User: The target is diaminopimelate epimerase from Microbacteriaceae: MQRSGSGFQVDLGRWELAGGEPLVRAKDLQVARPGLGIDVGNPHVVVALSSEDELAEADLAFVPQLDPEPAAGANVELVVPADPLVVDGVGHITMRVHERGSGETLSCGTGAAAAALATRHWAGAAAPHQWRVQLPGGALGVRMFPTEDGEHVGLSGPAELVFDGVVALA

The starting minibinder is: RRIPEKPERIFFETKNGDILLEYEFDGENRVDFKLFGKAENYKKYSDAEFLEIATKKIKEELGL

Predicted structure:
Amino acid sequence: MQRSGSGFQVDLGRWELAGGEPLVRAKDLQVARPGLGIDVGNPHVVVALSSEDELAEADLAFVPQLDPEPAAGANVELVVPADPLVVDGVGHITMRVHERGSGETLSCGTGAAAAALATRHWAGAAAPHQWRVQLPGGALGVRMFPTEDGEHVGLSGPAELVFDGVVALA
Amino acid sequence: RRIPEKPERIFFETKNGDILLEYEFDGENRVDFKLFGKAENYKKYSDAEFLEIATKKIKEELGL
């Protein structure tokens, strides 16, 4: 991992399509939608929505229903690709997330990675490998790059020193 | 397992956003650490709350 400028960059490692395409029903959305299962070290199901108005309608105080239900659960990302999708070689998406066991959160880095991976998958071979993901808690950057160990996904975002200290063990 | 001589870096997520934890373990009983994140998201965190999340994550990483 490295820090550059006023932010951070981290290599999240390998990823894969995993968990299939479960049907996802979120509270207050009118219809269930197929998701795309993605594993980035933890399980995600990403759902494309048609507009930011639709995204705002979802009530993520309630756990989205997945069919079939994954054995270990999943984080669920609701994503709206921007129009235009790509500006200056960067894909743009807006998302909200319901984290497994926690509920809706302001930001989820692995969720942003999964959302970008899913959107790239849906957009096809010409899609960019660099993405800006807008969450309620701020924007994160996601990029995909080859390594000797296969394709990795990287995450970047703003980072400031918020605390430092010492832990005394035994 | 060897204890690293350079700071270890752990990325993890909280309800208030992502955290990058950097820490150095002396190999015995002291871990110095820093937490990096988006300051706007952590304005209401107390020192105790930061210490608690850092301590928990450090102990998990060290197998304690």
């Amino acid at each position: 991992m490295q820090r550059s400028g006023s932010g951070f960059q981290v290599d999240l490692g390998r990823w894969e399509l995993a968990g299939g395409e479960p049907l996802v029903r979120a509270k207050d959305l009118q219809v269930a939608r197929p998701g795309l299962g993605i594993d980035v070290g933890n399980p995600h199901v990403v759902v494309a929505l048609s507009s930011e108005d639709e995204l705002a309608e979802a009530d993520l105080a309630f756990v989205p229903q997945l069919d079939p239900e994954p054995a270990a659960g999943a984080n669920v990302e609701l994503v709206v690709p921007a129009d235009p999708l790509v500006v200056d070689g960067v894909g743009h998406i807006t998302m909200r997330v319901h984290e497994r066991g926690s509920g809706e959160t302001l930001s989820c880095g692995t969720g942003a990675a999964a959302a970008a991976l899913a959107t790239r998958h849906w957009a096809g071979a010409a899609a960019p490998h660099q993405w800006r993901v807008q969450l309620p808690g701020g924007a994160l950057g996601v990029r995909m790059f080859p390594t000797e160990d296969g394709e990795h996904v990287g995450l970047s975002g703003p980072a400031e020193l918020v605390f430092d200290g010492v832990v005394a063990l035994a | 397992r060897r204890i690293p001589e350079k700071p270890e870096r752990i990325f993890f997520e909280t309800k208030n956003g992502d955290i990058l934890l950097e820490y150095e373990f002396d190999g015995e009983n002291r871990v110095d650490f820093k937490l990096f994140g988006k300051a706007e998201n952590y304005k209401k965190y107390s020192d105790a709350e930061f210490l608690e999340i850092a301590t928990k994550k450090i102990k998990e990483e060290l197998g304690l």

Where does it sit?

Model: Its third strand pairs with the target's C-terminal stretch, Glu160 to Leu169, with its helix alongside. Its first two strands reach the target's Phe8, Val10, Gly109 and Thr110. All structures and binding outcomes here come from modeling, not measurement. Each mutant is compared with the parent, the best design so far.

User: Would I10V with N29V be worth keeping?

Model: No, predicted binding declines sharply. The binder's Ile10 makes no lasting contact, but its loop residue Asn29 shares a backbone hydrogen bond with the target's Leu169. The mutant has no reliable placement. Branched valine may resist a turn that asparagine adopts easily.

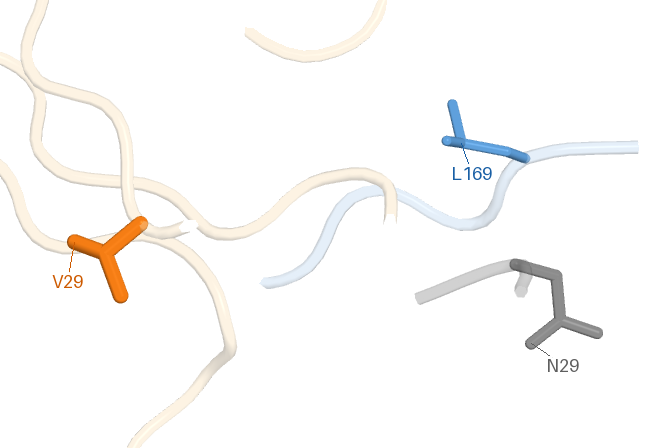
N29V overlaid on the parent's pose near Leu169, with the old side chain gray, the new orange and target residues blue. Throughout, dashed lines are the polar contacts of just the one model drawn; the text counts only contacts that most of the models share.

User: What is the expected affinity change for D32H with F50W?

Model: A decrease, with no dependable pose. The binder's Asp32 only grazes the target, whereas Phe50, on its helix, rests against the target's Val162 and Phe163. Tryptophan may be too bulky there, though the mutations aren't separated.

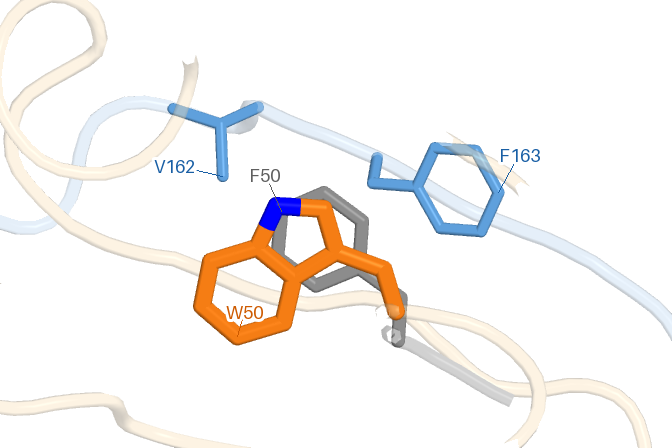
F50W beside the target's Val162 and Phe163.

User: With F25L and N29I, does the binder hold on any differently?

Model: Yes, it is predicted to lose much of its hold, and its position becomes uncertain. The parent meets the target's Leu169 through both Phe25's ring and Asn29's backbone. Isoleucine branches like valine, so the turn is again a suspect.

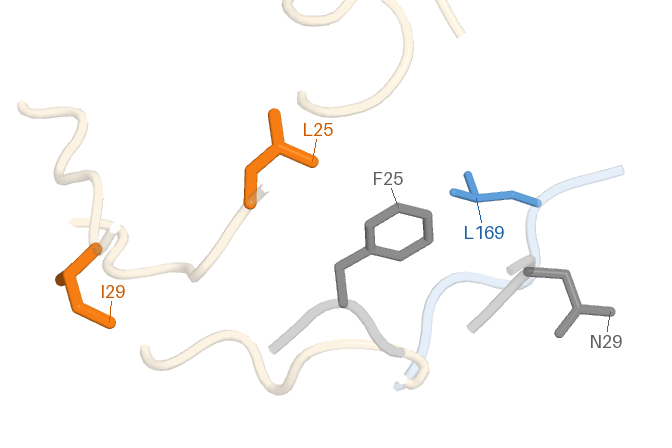
N29I and F25L overlaid on the parent's pose near the target's Leu169.

User: Would A39N with F50Q be worth adopting?

Model: No, modeled binding falls steeply, leaving no trustworthy pose. The backbone of the binder's loop residue Ala39 hydrogen-bonds to the target's Glu160. Asparagine could disturb that loop, while polar glutamine seems a poor substitute for Phe50 against the target's nonpolar Val162 and Phe163.

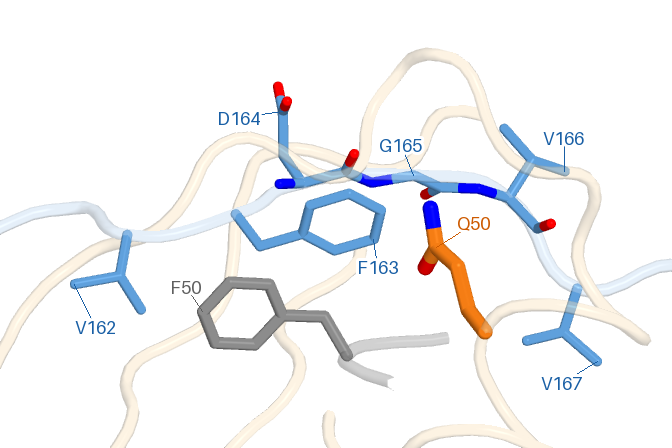
F50Q overlaid on the parent's pose beside target residues Val162 to Val167.

User: What affinity change is expected from I10V with L35V?

Model: None to speak of. On the binder's third strand, Val35 preserves Leu35's backbone bonds to the target's Val162 and Phe163, and leans on Val162 as well as Phe163. Valine generally suits strands. Val10 stays clear of the target, and its tolerance here points to N29V for the earlier loss.

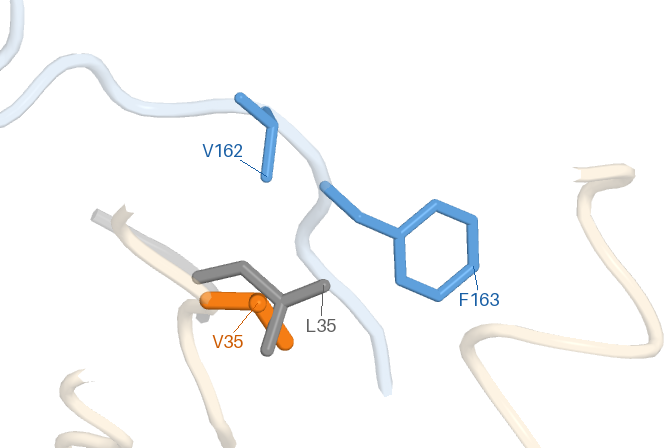
L35V beside the target's Val162 and Phe163.

User: Do F11G and N29L change the binder's hold?

Model: Yes, the predicted hold is far weaker, without a settled pose. Phe11, on the binder's first strand, covers the target's Phe8, Val10, Gly109 and Leu155. Glycine removes that ring and may loosen the strand. Position 29 also turns hydrophobic again, so either could be responsible.

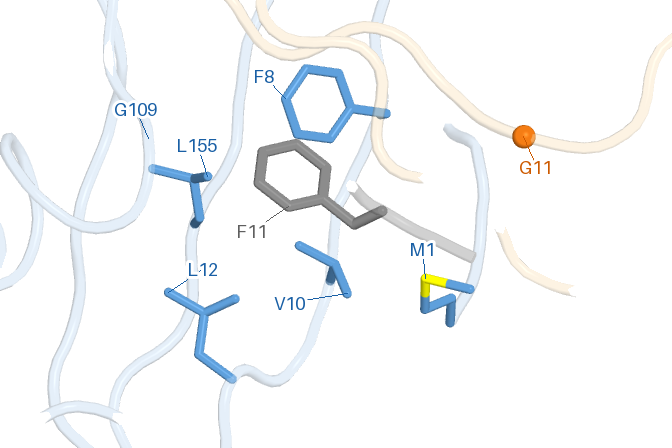
F11G overlaid on the parent's pose near the target's Phe8, Val10, Gly109 and Leu155.

User: Would K15H with N29Y be worth keeping?

Model: No, computed binding declines, and the placement is unreliable. The binder's loop residue Lys15 only brushes the target's Ser102, Thr105 and Leu106. Tyrosine joins valine, isoleucine and leucine in faring poorly at binder position 29, suggesting that this turn prefers something small and polar.

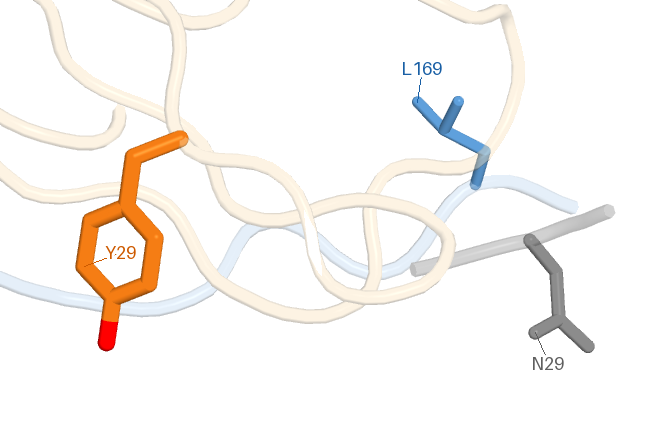
N29Y overlaid on the parent's pose near the target's Leu169.

User: What is the expected affinity change for K34R with F50L?

Model: Hardly any. The binder's Arg34 keeps lysine's charge and its contacts with the target's Leu161 and Asp164. Leu50 still meets the target's Val162 and Phe163, which the binder's Tyr42 and Leu51 now join, respectively. A fairly large aliphatic side chain apparently substitutes for the ring.

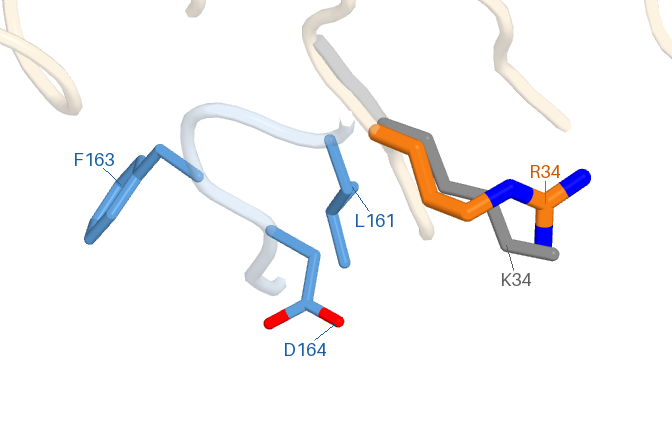
K34R beside the target's Leu161, Phe163 and Asp164.

User: If we swap in F33H and L51V, does the hold change?

Model: Yes, the model predicts a large loss and cannot place the binder with confidence. Phe33, midway along the binder's third strand, lies across the target's Phe163 to Val167 and bonds to Gly165 backbone to backbone. Histidine may be too small and polar for this surface. Leu51 makes only glancing contact, but valine could unsettle its helix.

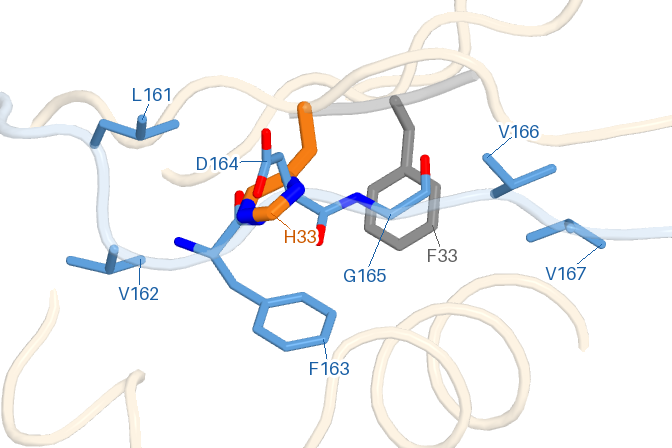
F33H overlaid on the parent's pose along target residues Leu161 to Val167.

User: Would F11Y with F25L be worth adopting?

Model: Not especially; predicted binding barely changes. The binder's Tyr11 stays on the target's Val10 and Leu155, trades Phe8 for Leu12, and hydrogen-bonds to Gly109's backbone. Its Leu25 scarcely reaches the target's Leu169. These effects may cancel, but N29I now looks the likelier cause of the earlier drop with F25L.

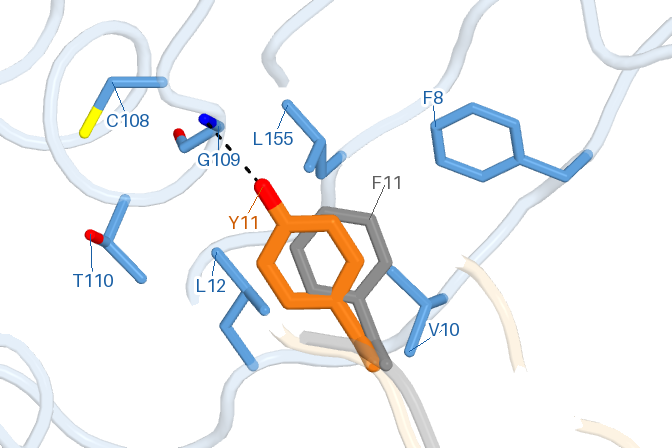
F11Y among the target's Val10, Leu12, Gly109 and Leu155.

User: What affinity change is expected from L35A with G37Q?

Model: A decrease, with no convincing pose. The binder's Leu35 and Gly37 pair with the target's backbone at Val162, Phe163 and Glu160. Alanine probably covers Phe163 less well than leucine or valine, and glutamine may crowd the strand's end where glycine fits.

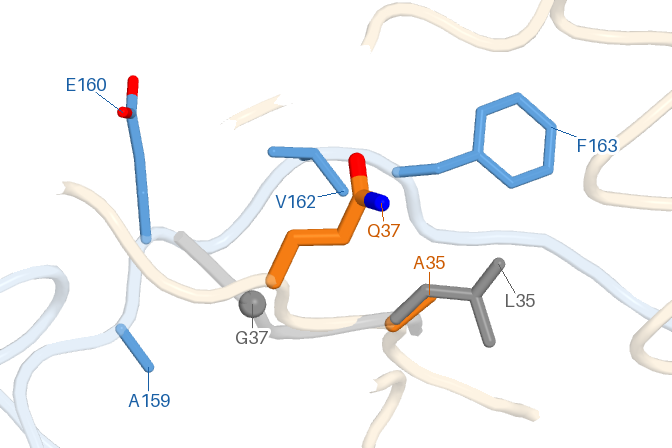
L35A and G37Q beside the target's Ala159, Glu160, Val162 and Phe163.

User: With K15M and D32N, does the binder hold on differently?

Model: Not really; the prediction is much as before. The binder's Met15 skims the same target loop as lysine, now including Glu104, and its Asn32 remains marginal to the target's Gly165 and Val166. Neither original charge seems important in this parent.

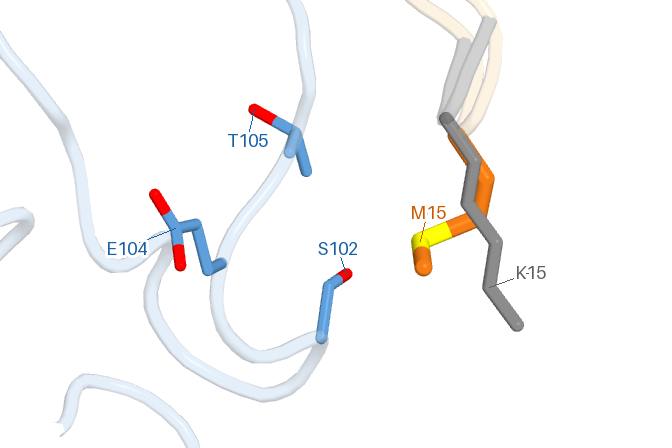
K15M near the target's Ser102, Glu104 and Thr105.

User: Would D18P with N29D be worth keeping?

Model: Yes, predicted binding improves greatly, making this the new parent. On the binder's second strand, Asp18 hydrogen-bonded to the target's Gly109 backbone; Pro18 instead nestles against the target's Phe8 and Leu140, a plausible home for its nonpolar ring. The binder's Asp29 retains the backbone bond to Leu169 and, like asparagine, suits turns.

Nearby, the binder's Lys15 settles on the target's Thr105 and gains a backbone bond with Leu106. Its Glu13 now lies against the target's Gly109 and escapes the like charge of Glu99, although its Phe11 loses Gly109 and Leu155. This rearrangement suggests a role for proline, but neither mutation is isolated.

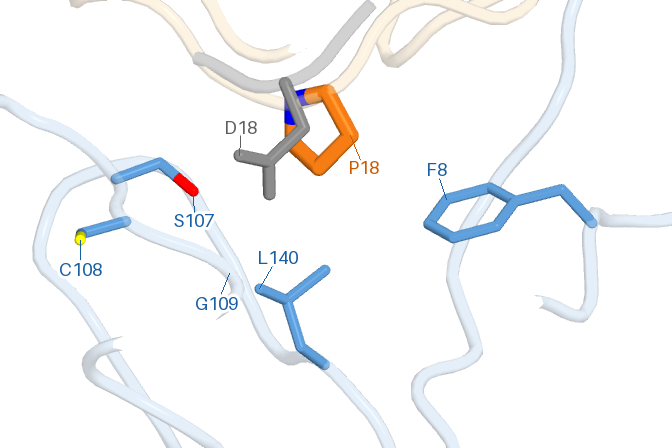
D18P near the target's Phe8, Gly109 and Leu140.

User: What is the expected affinity change for F33Y with E40D?

Model: An increase, so both carry forward. The binder's Tyr33 keeps phenylalanine's contacts along the target's Phe163 to Val167, including the Gly165 backbone bond. Binder position 40, in a loop, has no persistent contact either way, and its Leu62 leaves the target's Leu169. The contacts don't explain the gain.

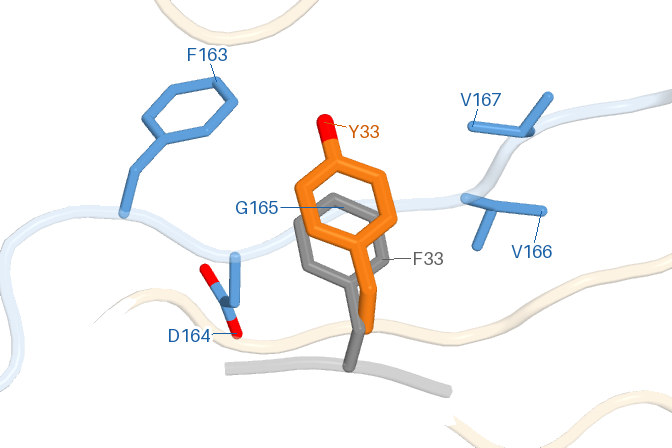
F33Y along target residues Phe163 to Val167.

User: Do R30E and V31Q alter the binder's hold?

Model: Yes, the modeled hold weakens greatly, and the binder shifts. Its Arg30 lay against the target's Val166, while its Val31 paired with Val167's backbone and touched Leu169. Neither replacement keeps a stable contact, and the binder's Leu64 also loses Leu169. Charge reversal and added polarity may together unfasten this end of the strand.

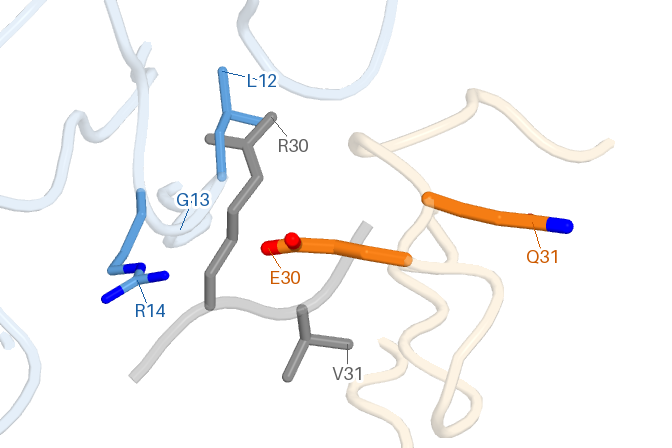
V31Q and R30E near the target's Leu12, Gly13 and Arg14, with the parent overlaid on the new pose.

User: Would K15H with F50V be worth adopting?

Model: No, predicted binding declines. The binder's His15 keeps lysine's contacts and adds hydrogen bonds with the target's Ser102 and Ser107. However, its Val50 no longer reaches the target's Val162, and its Leu35 loses Phe163. The binder's Tyr42 moves onto Val162 and its Leu62 regains Leu169, evidently without compensating. Valine may be too short or too unfavorable in a helix, though histidine could share the blame.

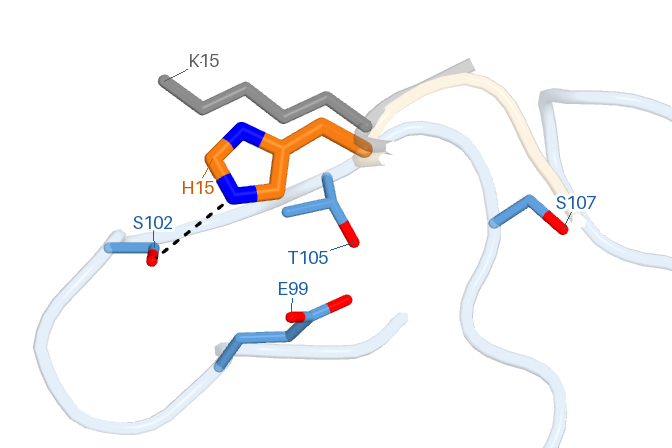
K15H near the target's Glu99, Ser102, Thr105 and Ser107.

User: What affinity change is expected from Y33M with L51Q?

Model: An increase, and this becomes the parent. The binder's Met33 gives up the target's Val166 but keeps tyrosine's other contacts. Where Leu51 hardly reached the target, Gln51 rests on Phe163 and hydrogen-bonds to Val166's backbone. The binder's Val31 and Ile58 gain the target's Val167, and its Leu62 returns to Leu169. Flexible methionine may let the helix settle while glutamine satisfies an exposed backbone group, but their contributions aren't separated.

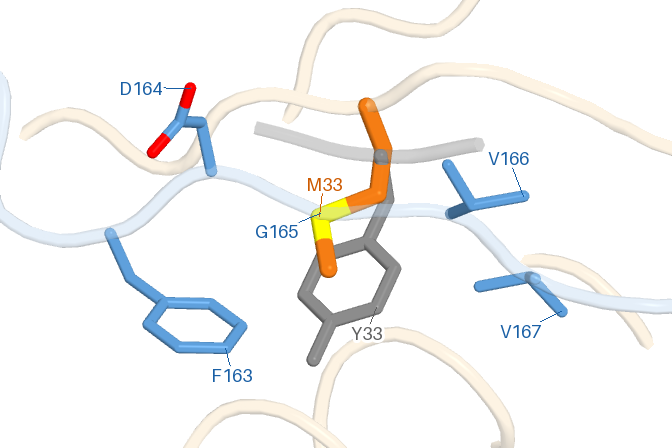
Y33M along target residues Phe163 to Val167.

User: Which design comes out best overall?

Model: That last mutant, predicted to bind far better than the start, with a confidently modeled interface. It carries D18P, N29D, F33M, E40D and L51Q: RRIPEKPERIFFETKNGPILLEYEFDGEDRVDMKLFGKADNYKKYSDAEFQEIATKKIKEELGL

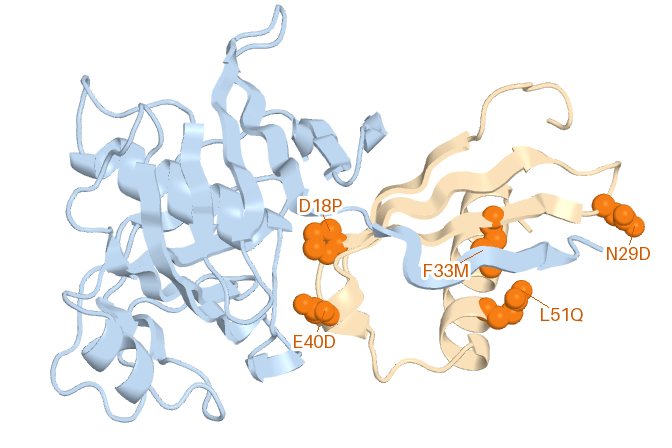
The final complex, with the target pale blue, the binder pale orange and side chains that differ from the start as orange spheres.

User: What does this target want from a binder?

Model: The predictions favor a strand paired with the target's Glu160 to Leu169 through binder positions 29, 31, 33, 35 and 37, backed by nonpolar side chains. That means Val31, methionine or a large aromatic at 33, leucine or valine at 35, and phenylalanine or leucine at 50, covering the target's Val162, Phe163, Val167 and Leu169. The best design adds Gln51 to reach the target's backbone, and retains Arg30 and Gly37.

At the other patch, they favor an aromatic at binder position 11 and Pro18 against the target's Phe8 and Leu140, with the binder's Glu13 and Lys15 bonding to target backbone.

The predictions also favor aspartate or asparagine at binder position 29 over hydrophobic residues. Others to avoid are glycine at 11, glutamate at 30, glutamine at 31 or 37, histidine at 33, alanine at 35, and tryptophan, glutamine or valine at 50. All these mutations come in pairs, so individual preferences remain inferences.